A minibinder against the ADP-ribose pyrophosphatase YjhB

The starting design was a 74-residue, three-helix minibinder set against YjhB, an ADP-ribose pyrophosphatase of the NUDIX family. The binding effects described here, like the structures behind them, were computed and not measured.

Target sequence: MTATPASFPVSVKGVAVRDGRVLLLRNERSEWELPGGRIERGESPEECLVREVAEETGWRVRAGPILDSWIYHIAAVDRSVFVVTYGCHPDDCGDPVASHEHNDIGLFSPAEAADLHMPDGYKHSIGRWFTMLSGDSNRDRS

Starting binder: MSEFDRFLRETFEEVLEEDKAAGIDYGPINLNPGAFSELSALARENAAKPGYEDLSEEEKRESLKRFIRRILDV

Predicted starting complex, target first:
């Protein structure tokens, strides 16, 4: 029996939250998405995350915990990509500025993000990070 | 196959060749009819944006290459 192991390109995405709002970009599919991108050779997932967020938005972040992973299927080219999402901790940054690679950029509350045209995997990741941050905020207050 | 679809398919192949030469290997790509139909619909939406029709032929090709690369990347 011949084994045919799957291999996938890997995309690392970040949920960066400031003042209760998540940083999102609008792509060529008219979908909102988390900032991030493909891991380069010799790069750790965390290094990829930090680089991509800075390149795409101008924000400096530190990588937090892994939130989720799944296989994302791009129907228009029949390709599958392994996506892993991280929570992110932005430094004191100015307003985010989209690179030329994206059509729009914004900061959204959880309620606003839930209503955006955006893949479910990103919405689930955003929800998980806000839940974790809410738990951390409560501990800070106590 | 429409003239736009032929242009799209040719440009897609050009992107694959250019990126492979630059060290980006997308692996096997299967543009089955269903996949291509979706790609074409998205590409036509991109081409319907205000200002697109004012671009030169070269600018339209470069715009389509950027679109294709964004579709290939997540």
């Amino acid at each position: 029996m011949t084994a045919t192991p799957a291999s996938f390109p890997v995309s690392v995405k970040g949920v960066a939250v400031r003042d209760g709002r998540v940083l999102l970009l609008r792509n060529e599919r008219s979908e909102w998405e988390l900032p991030g991108g493909r891991i380069e050779r010799g790069e750790s997932p965390e290094e990829c995350l930090v680089r991509e967020v800075a390149e795409e938005t101008g924000w400096r972040v530190r990588a937090g915990p892994i939130l989720d992973s799944w296989i994302y299927h791009i129907a228009a080219v029949d390709r599958s990509v392994f996506v892993v999402t991280y929570g992110c901790h932005p430094d004191d940054c100015g307003d985010p500025v989209a690179s030329h690679e994206h059509n729009d950029i914004g900061l959204f509350s959880p309620a606003e993000a839930a209503d955006l045209h955006m893949p479910d995997g990103y919405k689930h990741s955003i929800g998980r990070w806000f839940t974790m941050l809410s738990g951390d905020s409560n501990r800070d207050r106590s | 196959m429409s003239e736009f679809d032929r242009f799209l398919r040719e440009t897609f192949e050009e992107v694959l060749e250019e990126d492979k030469a630059a060290g980006i290997d997308y692996g096997p790509i299967n543009l089955n009819p269903g996949a291509f139909s979706e790609l074409s619909a998205l590409a036509r939406e991109n081409a319907a944006k205000p200002g697109y029709e004012d671009l030169s032929e070269e600018e339209k090709r470069e715009s389509l290459k950027r679109f294709i690369r964004r579709i290939l990347d997540v």

The binder's F12, L31, E38, L39 and L72 gathered around the target's A75–V77 loop, while its Y26 and I29 lay against target R79. From helix 3, F67, R70 and I71 met a patch formed by the target's E28, R29 and E101. The binder's last residue, V74, rested among target S11, Y72, I74 and V81. Each step below was compared with the parent, the best design up to that point.

1. E38I, in helix 2, strengthened predicted binding. The glutamate had rested against the target's A75 and A76, and the isoleucine did the same. Alanine side chains offer nothing to compensate a nearby charge, so a hydrocarbon group probably suited this surface better. The edit was carried forward.

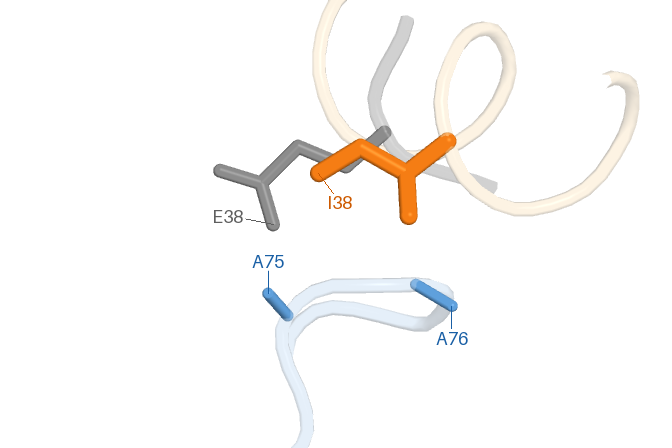
E38I beside target A75 and A76, with the old side chain in gray, the new one in orange and the target's residues in blue. Here and below, any dashes link polar atoms that lie close in one sampled model; the text counts only contacts that most of the models share.

2. A35W, also in helix 2, made a much poorer predicted binder. The alanine had sat against target V77, and with tryptophan the complex could not be modelled reliably. A large indole ring may simply have had no room so near the target's loop. The parent was retained.

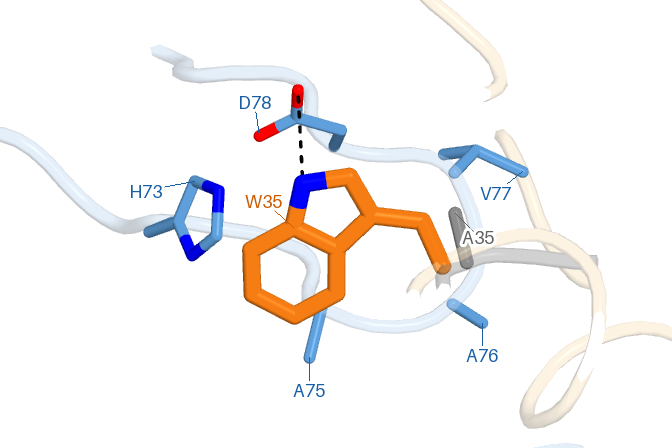
A35W with target H73 and A75 through D78.

3. L42E/V74Q was expected to hurt. In helix 2, the binder's L42 had only grazed the target, whereas E42 formed a salt bridge with target R29. At the C-terminus, Q74 still touched target Y72 but gave up the valine's contacts with I74 and V81 and its backbone hydrogen bonds to S11 and K13. Those losses may have outweighed the new ion pair, and neither edit was kept.

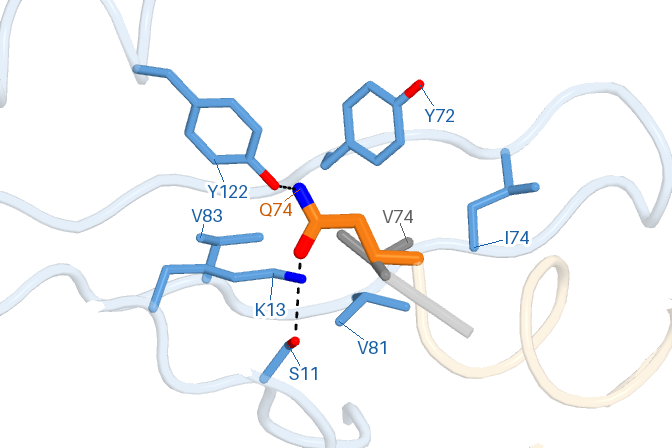
V74Q among target S11, K13, Y72, I74 and V81.

4. D73R, in the binder's C-terminal tail, gave a better predicted binder. The aspartate had held a negative charge near target E56. Arginine preserved the backbone hydrogen bond to target R29, formed salt bridges with E52 and E56, and lay along E101. Turning repulsion into attraction at this acidic patch was the likely benefit, and the variant became the parent.

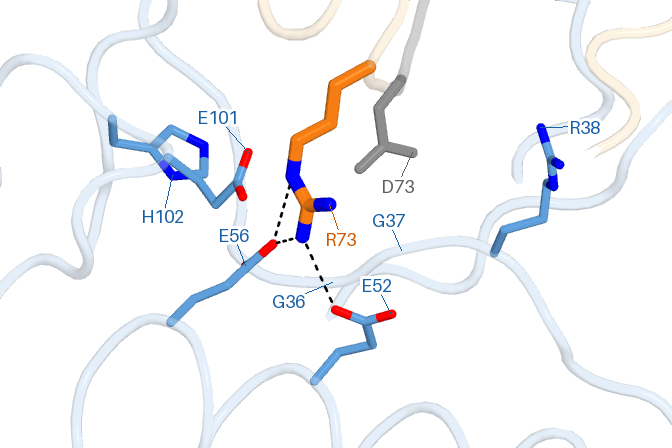
D73R with target E52, E56 and E101.

5. With N32E/V74I, predicted binding was far weaker. The binder's loop residue N32 had hydrogen-bonded to target D78; glutamate lost that bond and is a poor partner for another acid. The new terminal isoleucine still reached target V81 but traded Y72 and I74 for S11 and R38. Either change could have been costly, and both were dropped.

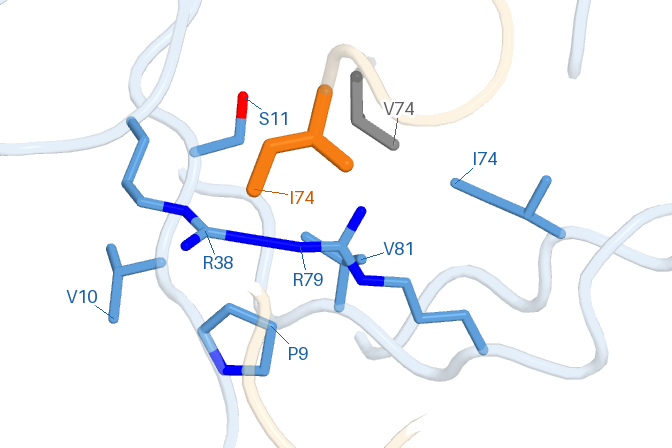
V74I with target S11, R38, I74 and V81.

6. L42N/N46D, a pair in helix 2, was expected to hurt badly. Binder residue 42 only brushed target A76 before and after, and residue 46 lost a faint contact with target E28. Elsewhere, the binder's F67 left E28 and its R70 lost a hydrogen bond to target N103. An added acid near E28, or a less stable helix, might have been responsible, but the small local changes did not explain so large an effect. The parent stood.

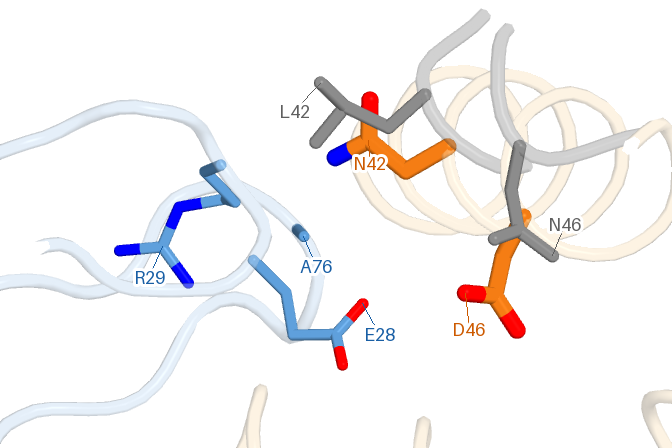
L42N/N46D with target E28, R29 and A76.

7. V74H weakened predicted binding. The terminal histidine kept the backbone hydrogen bond to target S11, stayed against Y72 and I74, and added a hydrogen bond to Y122. However, it no longer touched target V81, and the binder's neighboring R73 lost its backbone bond to target R29. The polar ring seemed to fit this largely nonpolar site less well, so valine stayed.

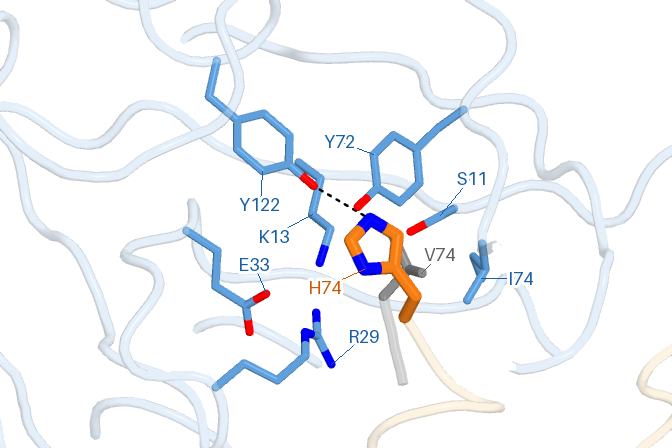
V74H with target S11, Y72, I74 and Y122.

8. R70E, in helix 3, produced a poorer predicted binder. In the parent, the arginine had formed a salt bridge with target E28 and a hydrogen bond to N103. Glutamate paired with target R29 and bonded to the backbone of E28, but also put its charge close to E28's own. The patch apparently preferred a basic residue here, even with the binder's R66 taking over the bridge to E28. The edit was discarded.

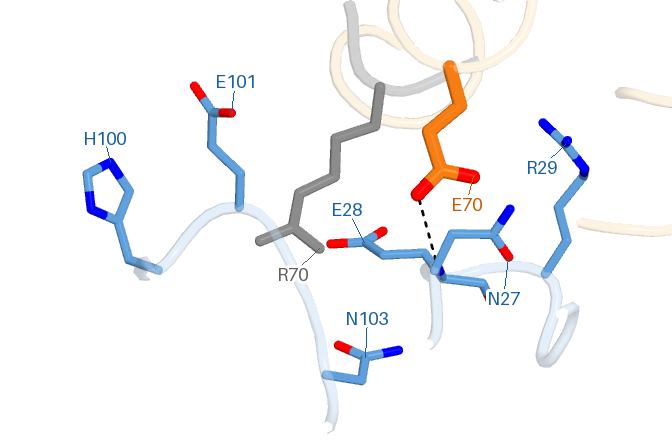
R70E with target N27, E28, R29 and N103.

9. Y26D, in the loop after helix 1, left predicted binding about the same. Aspartate kept the backbone hydrogen bond to target R79 and exchanged the tyrosine's packing against that residue for a salt bridge with target R38. Meanwhile, the binder's R73 lost its bridge to target E52. Gains and losses may have cancelled, and the parent was unchanged.

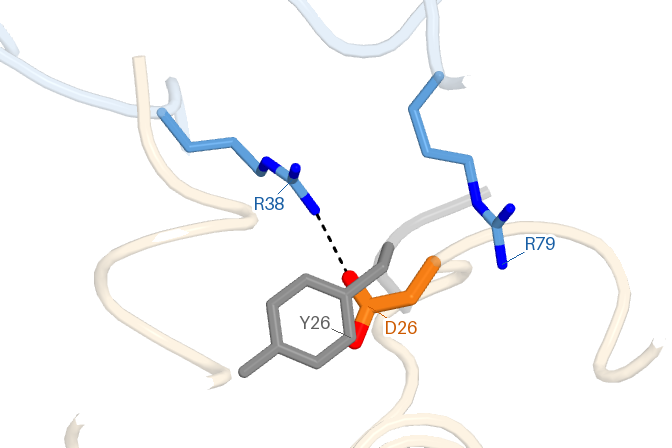
Y26D with target R38 and R79.

10. For L42I/R70N, predicted binding was weaker. Isoleucine, like the leucine before it, hardly reached target A76. The binder's N70 still lay against target E28 but lacked the salt bridge to it and the hydrogen bond to N103. This fitted a preference for a long, basic side chain at position 70, although the edits were not separated. Neither was adopted.

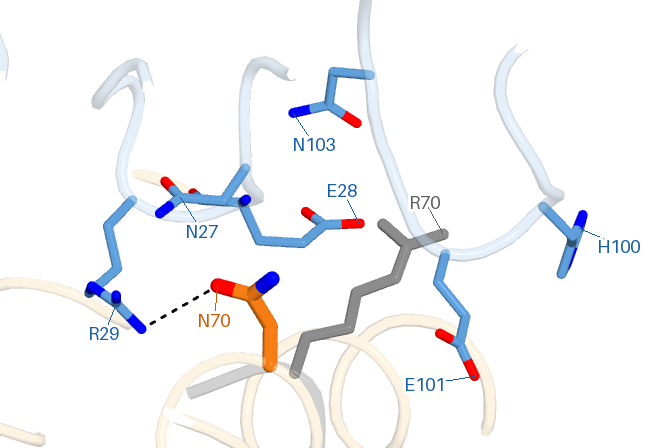
R70N with target E28, R29, E101 and N103.

11. V74T was expected to hurt. Threonine has nearly the shape of valine, with a hydroxyl in place of a methyl group. It stayed against the target's Y72 and I74 but lost V81 and the backbone hydrogen bond to S11. Matching size was apparently not enough at the binder's terminus, and valine was retained.

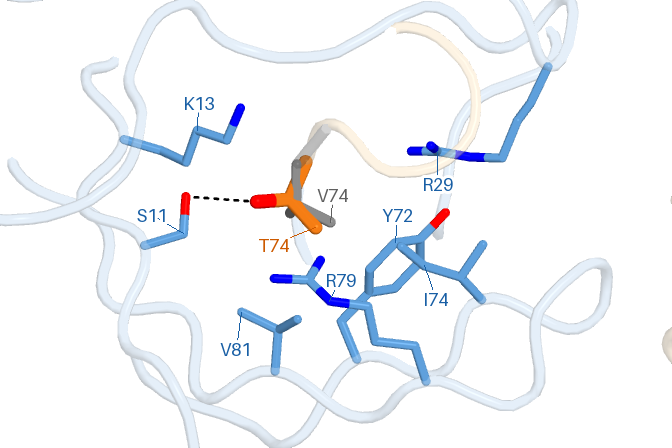
V74T with target S11, Y72, I74 and V81.

12. V74Q, this time alone, gave a poorer predicted binder. Its backbone hydrogen-bonded to target S11 and R38, but of the valine's nonpolar partners, target Y72, I74 and V81, only I74 remained. Added backbone bonding did not seem to repay the lost packing. The result suggested that the glutamine had contributed in step 3 as well, and it was again set aside.

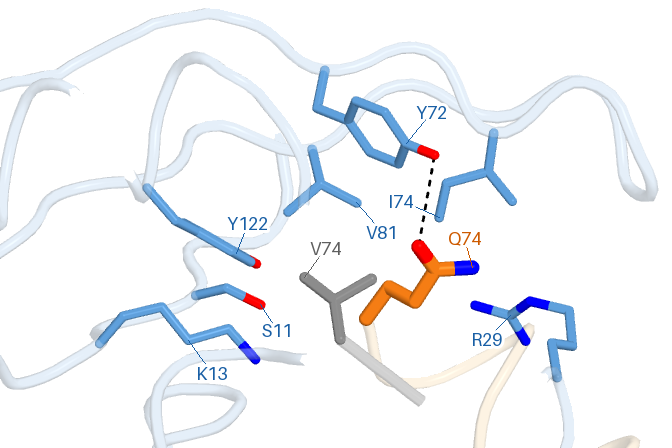
V74Q with target S11, Y72, I74 and V81.

13. L39K/F67N sharply weakened predicted binding. The binder's L39, in helix 2, had lain against target A76, and its F67, in helix 3, against target E28. No dependable arrangement of the variant on the target emerged. Replacing large hydrophobic residues with polar ones could have disturbed the interface, the binder's own fold or both. The parent was kept.

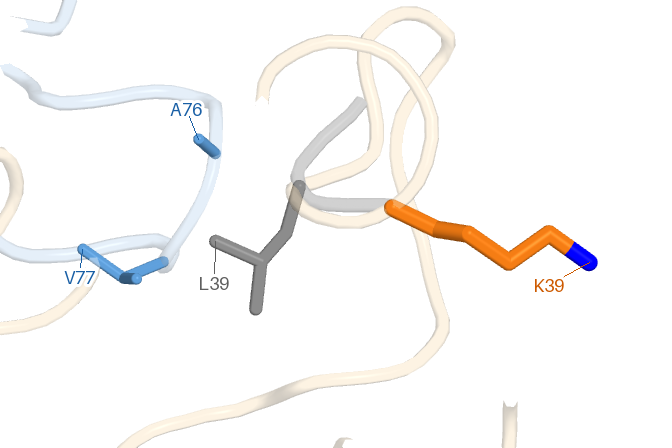
L39K with target A76 and V77, the variant laid onto the earlier design's pose.

14. Y26H/A35S was expected to help. The binder's H26 kept the backbone hydrogen bond to target R79 without the tyrosine's packing, and its P28 gained a backbone bond to R79 as its L72 lost one. In helix 2, S35 exchanged the alanine's contact with target V77 for a hydrogen bond to the backbone of A75. Serine may have been small enough to fit while adding a polar link, though neither edit was tested alone. Both were carried forward.

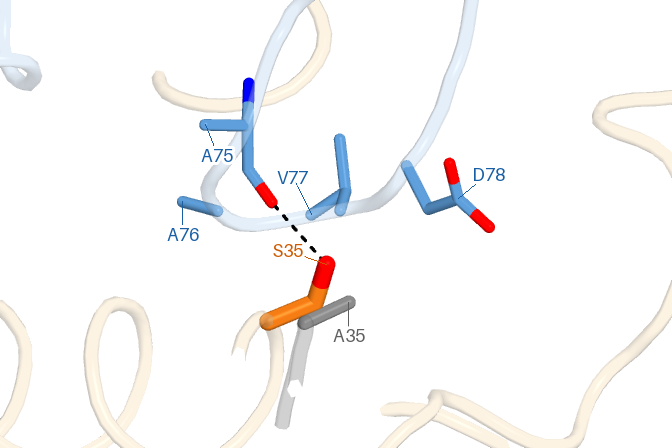
A35S with target A75, A76, V77 and D78.

15. L42I/L72Y made a poorer predicted binder. Binder residue 42 remained at the fringe of the interface. At the end of helix 3, the new tyrosine kept the leucine's contact with target V77, reached R79 and made a backbone hydrogen bond to target R38. Elsewhere, the binder's F12, P28 and R70 lost their links to target V77, R79 and N103, respectively. The contacts did not show which edit was costly, and the pair was dropped.

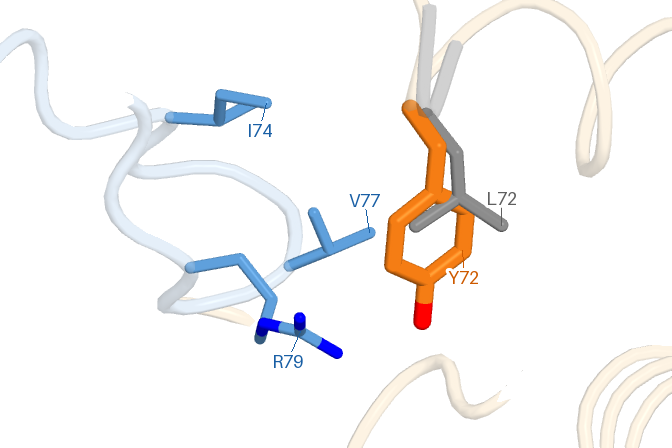
L72Y with target I74, V77 and R79.

16. N46F/L72Y made a better predicted binder. In helix 2, F46 just reached target E28, where the asparagine had made no lasting contact. The binder's Y72 again lay against target V77 and R79 and bonded through its backbone to R38. The binder's L42 now rested on target R29, and its D25 replaced P28 as a backbone partner of R79. Since the tyrosine behaved as in step 15, the difference probably came from keeping L42, adding F46 or both. This variant became the parent.

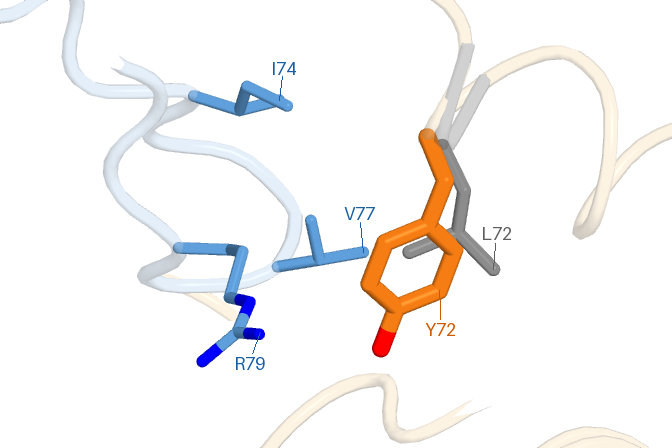
L72Y alongside target I74, V77 and R79.

17. With F12I/S35D, predicted binding became much weaker. In helix 1, the binder's F12 had only skimmed target V77, and isoleucine made no persistent contact. D35 lost the serine's hydrogen bond to the backbone of target A75 and brought a negative charge near D78, while the binder's N32 lost its bond to D78. Repulsion was a plausible cause, although the F12I edit might also have loosened the binder's fold. Neither edit was kept.

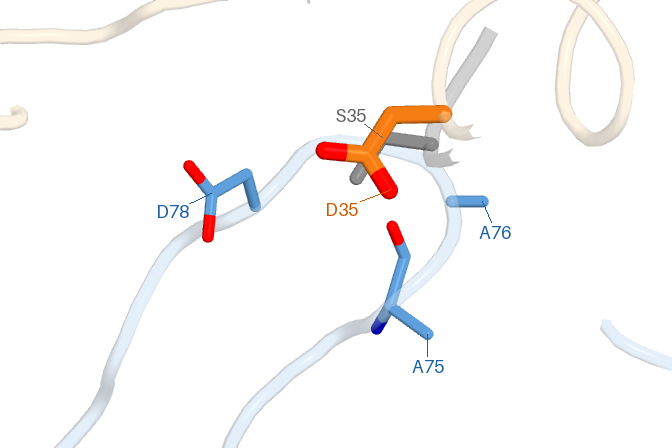
S35D with target A75, A76 and D78.

18. L31D, in the loop before helix 2, was expected to hurt. The leucine had covered target V77. Aspartate gave that up and made a backbone hydrogen bond to target D78, while the binder's D25 lost its bond to R79. Although the binder's F12 regained contact with V77, an acid seemed a poor substitute on this nonpolar spot. Leucine stayed.

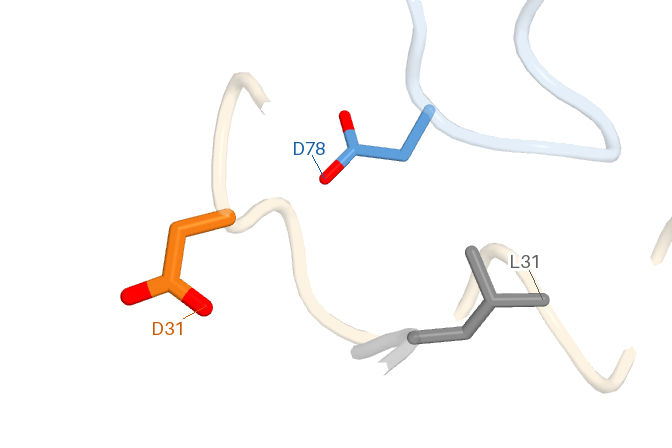
L31D with target D78, the old binder laid onto the new pose.

19. H26Y/S35L gave a far poorer predicted binder. In the parent, the binder's H26 had only a glancing contact with target R79, and its S35 bonded to the backbone of target A75. The variant could not be placed on the target with confidence. Because earlier parents had accommodated Y26, leucine was the likelier cause, probably crowding the loop as tryptophan may have done in step 2. The parent was retained.

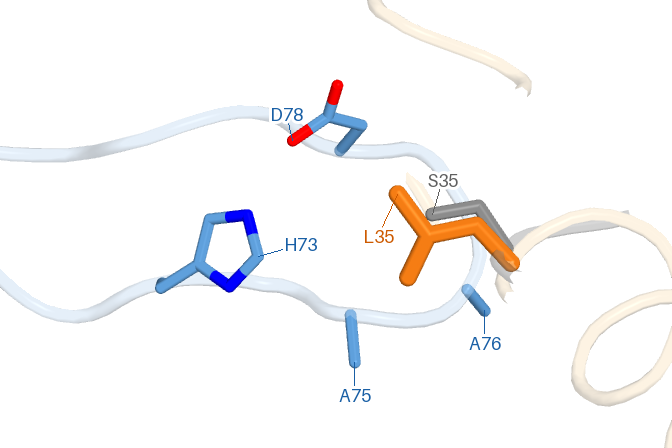
S35L with target H73, A75, A76 and D78, the variant laid onto the earlier design's pose.

The best design was the one from step 16, carrying Y26H/A35S/E38I/N46F/L72Y/D73R. It was a far better predicted binder than the start, and its interface was modelled with confidence.

Final binder: MSEFDRFLRETFEEVLEEDKAAGIDHGPINLNPGSFSILSALAREFAAKPGYEDLSEEEKRESLKRFIRRIYRV

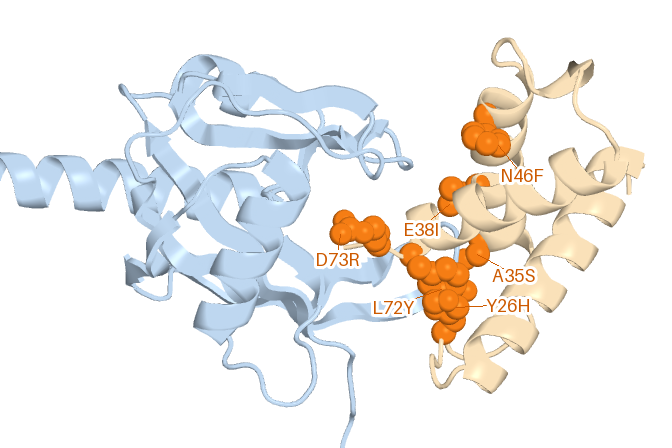
The whole final complex, with the target in pale blue, the binder in pale orange and the side chains that differ from the start as orange spheres.

The predictions favored nonpolar cover for the target's A75–V77 loop, supplied by the binder's L31, I38 and L39, with a small residue, alanine or serine, at position 35. Bulk at 35 was disfavored, as were variants with acids at binder positions 31, 32 or 35, near target D78. The target's acidic surfaces favored arginine at binder position 70, facing E28, and at 73, facing E52, E56 and E101.

At the binder's C-terminus, the predictions preferred valine to every replacement tried, apparently because it could meet target Y72, I74 and V81 together while its backbone bonded to S11. With less certainty, since these edits came only in pairs, they favored keeping binder L42 and F67 and combining F46 with Y72. Binder position 26 was more tolerant. A new salt bridge or hydrogen bond was generally not expected to help when it cost existing nonpolar packing at the terminus or at position 31, or placed like charges side by side.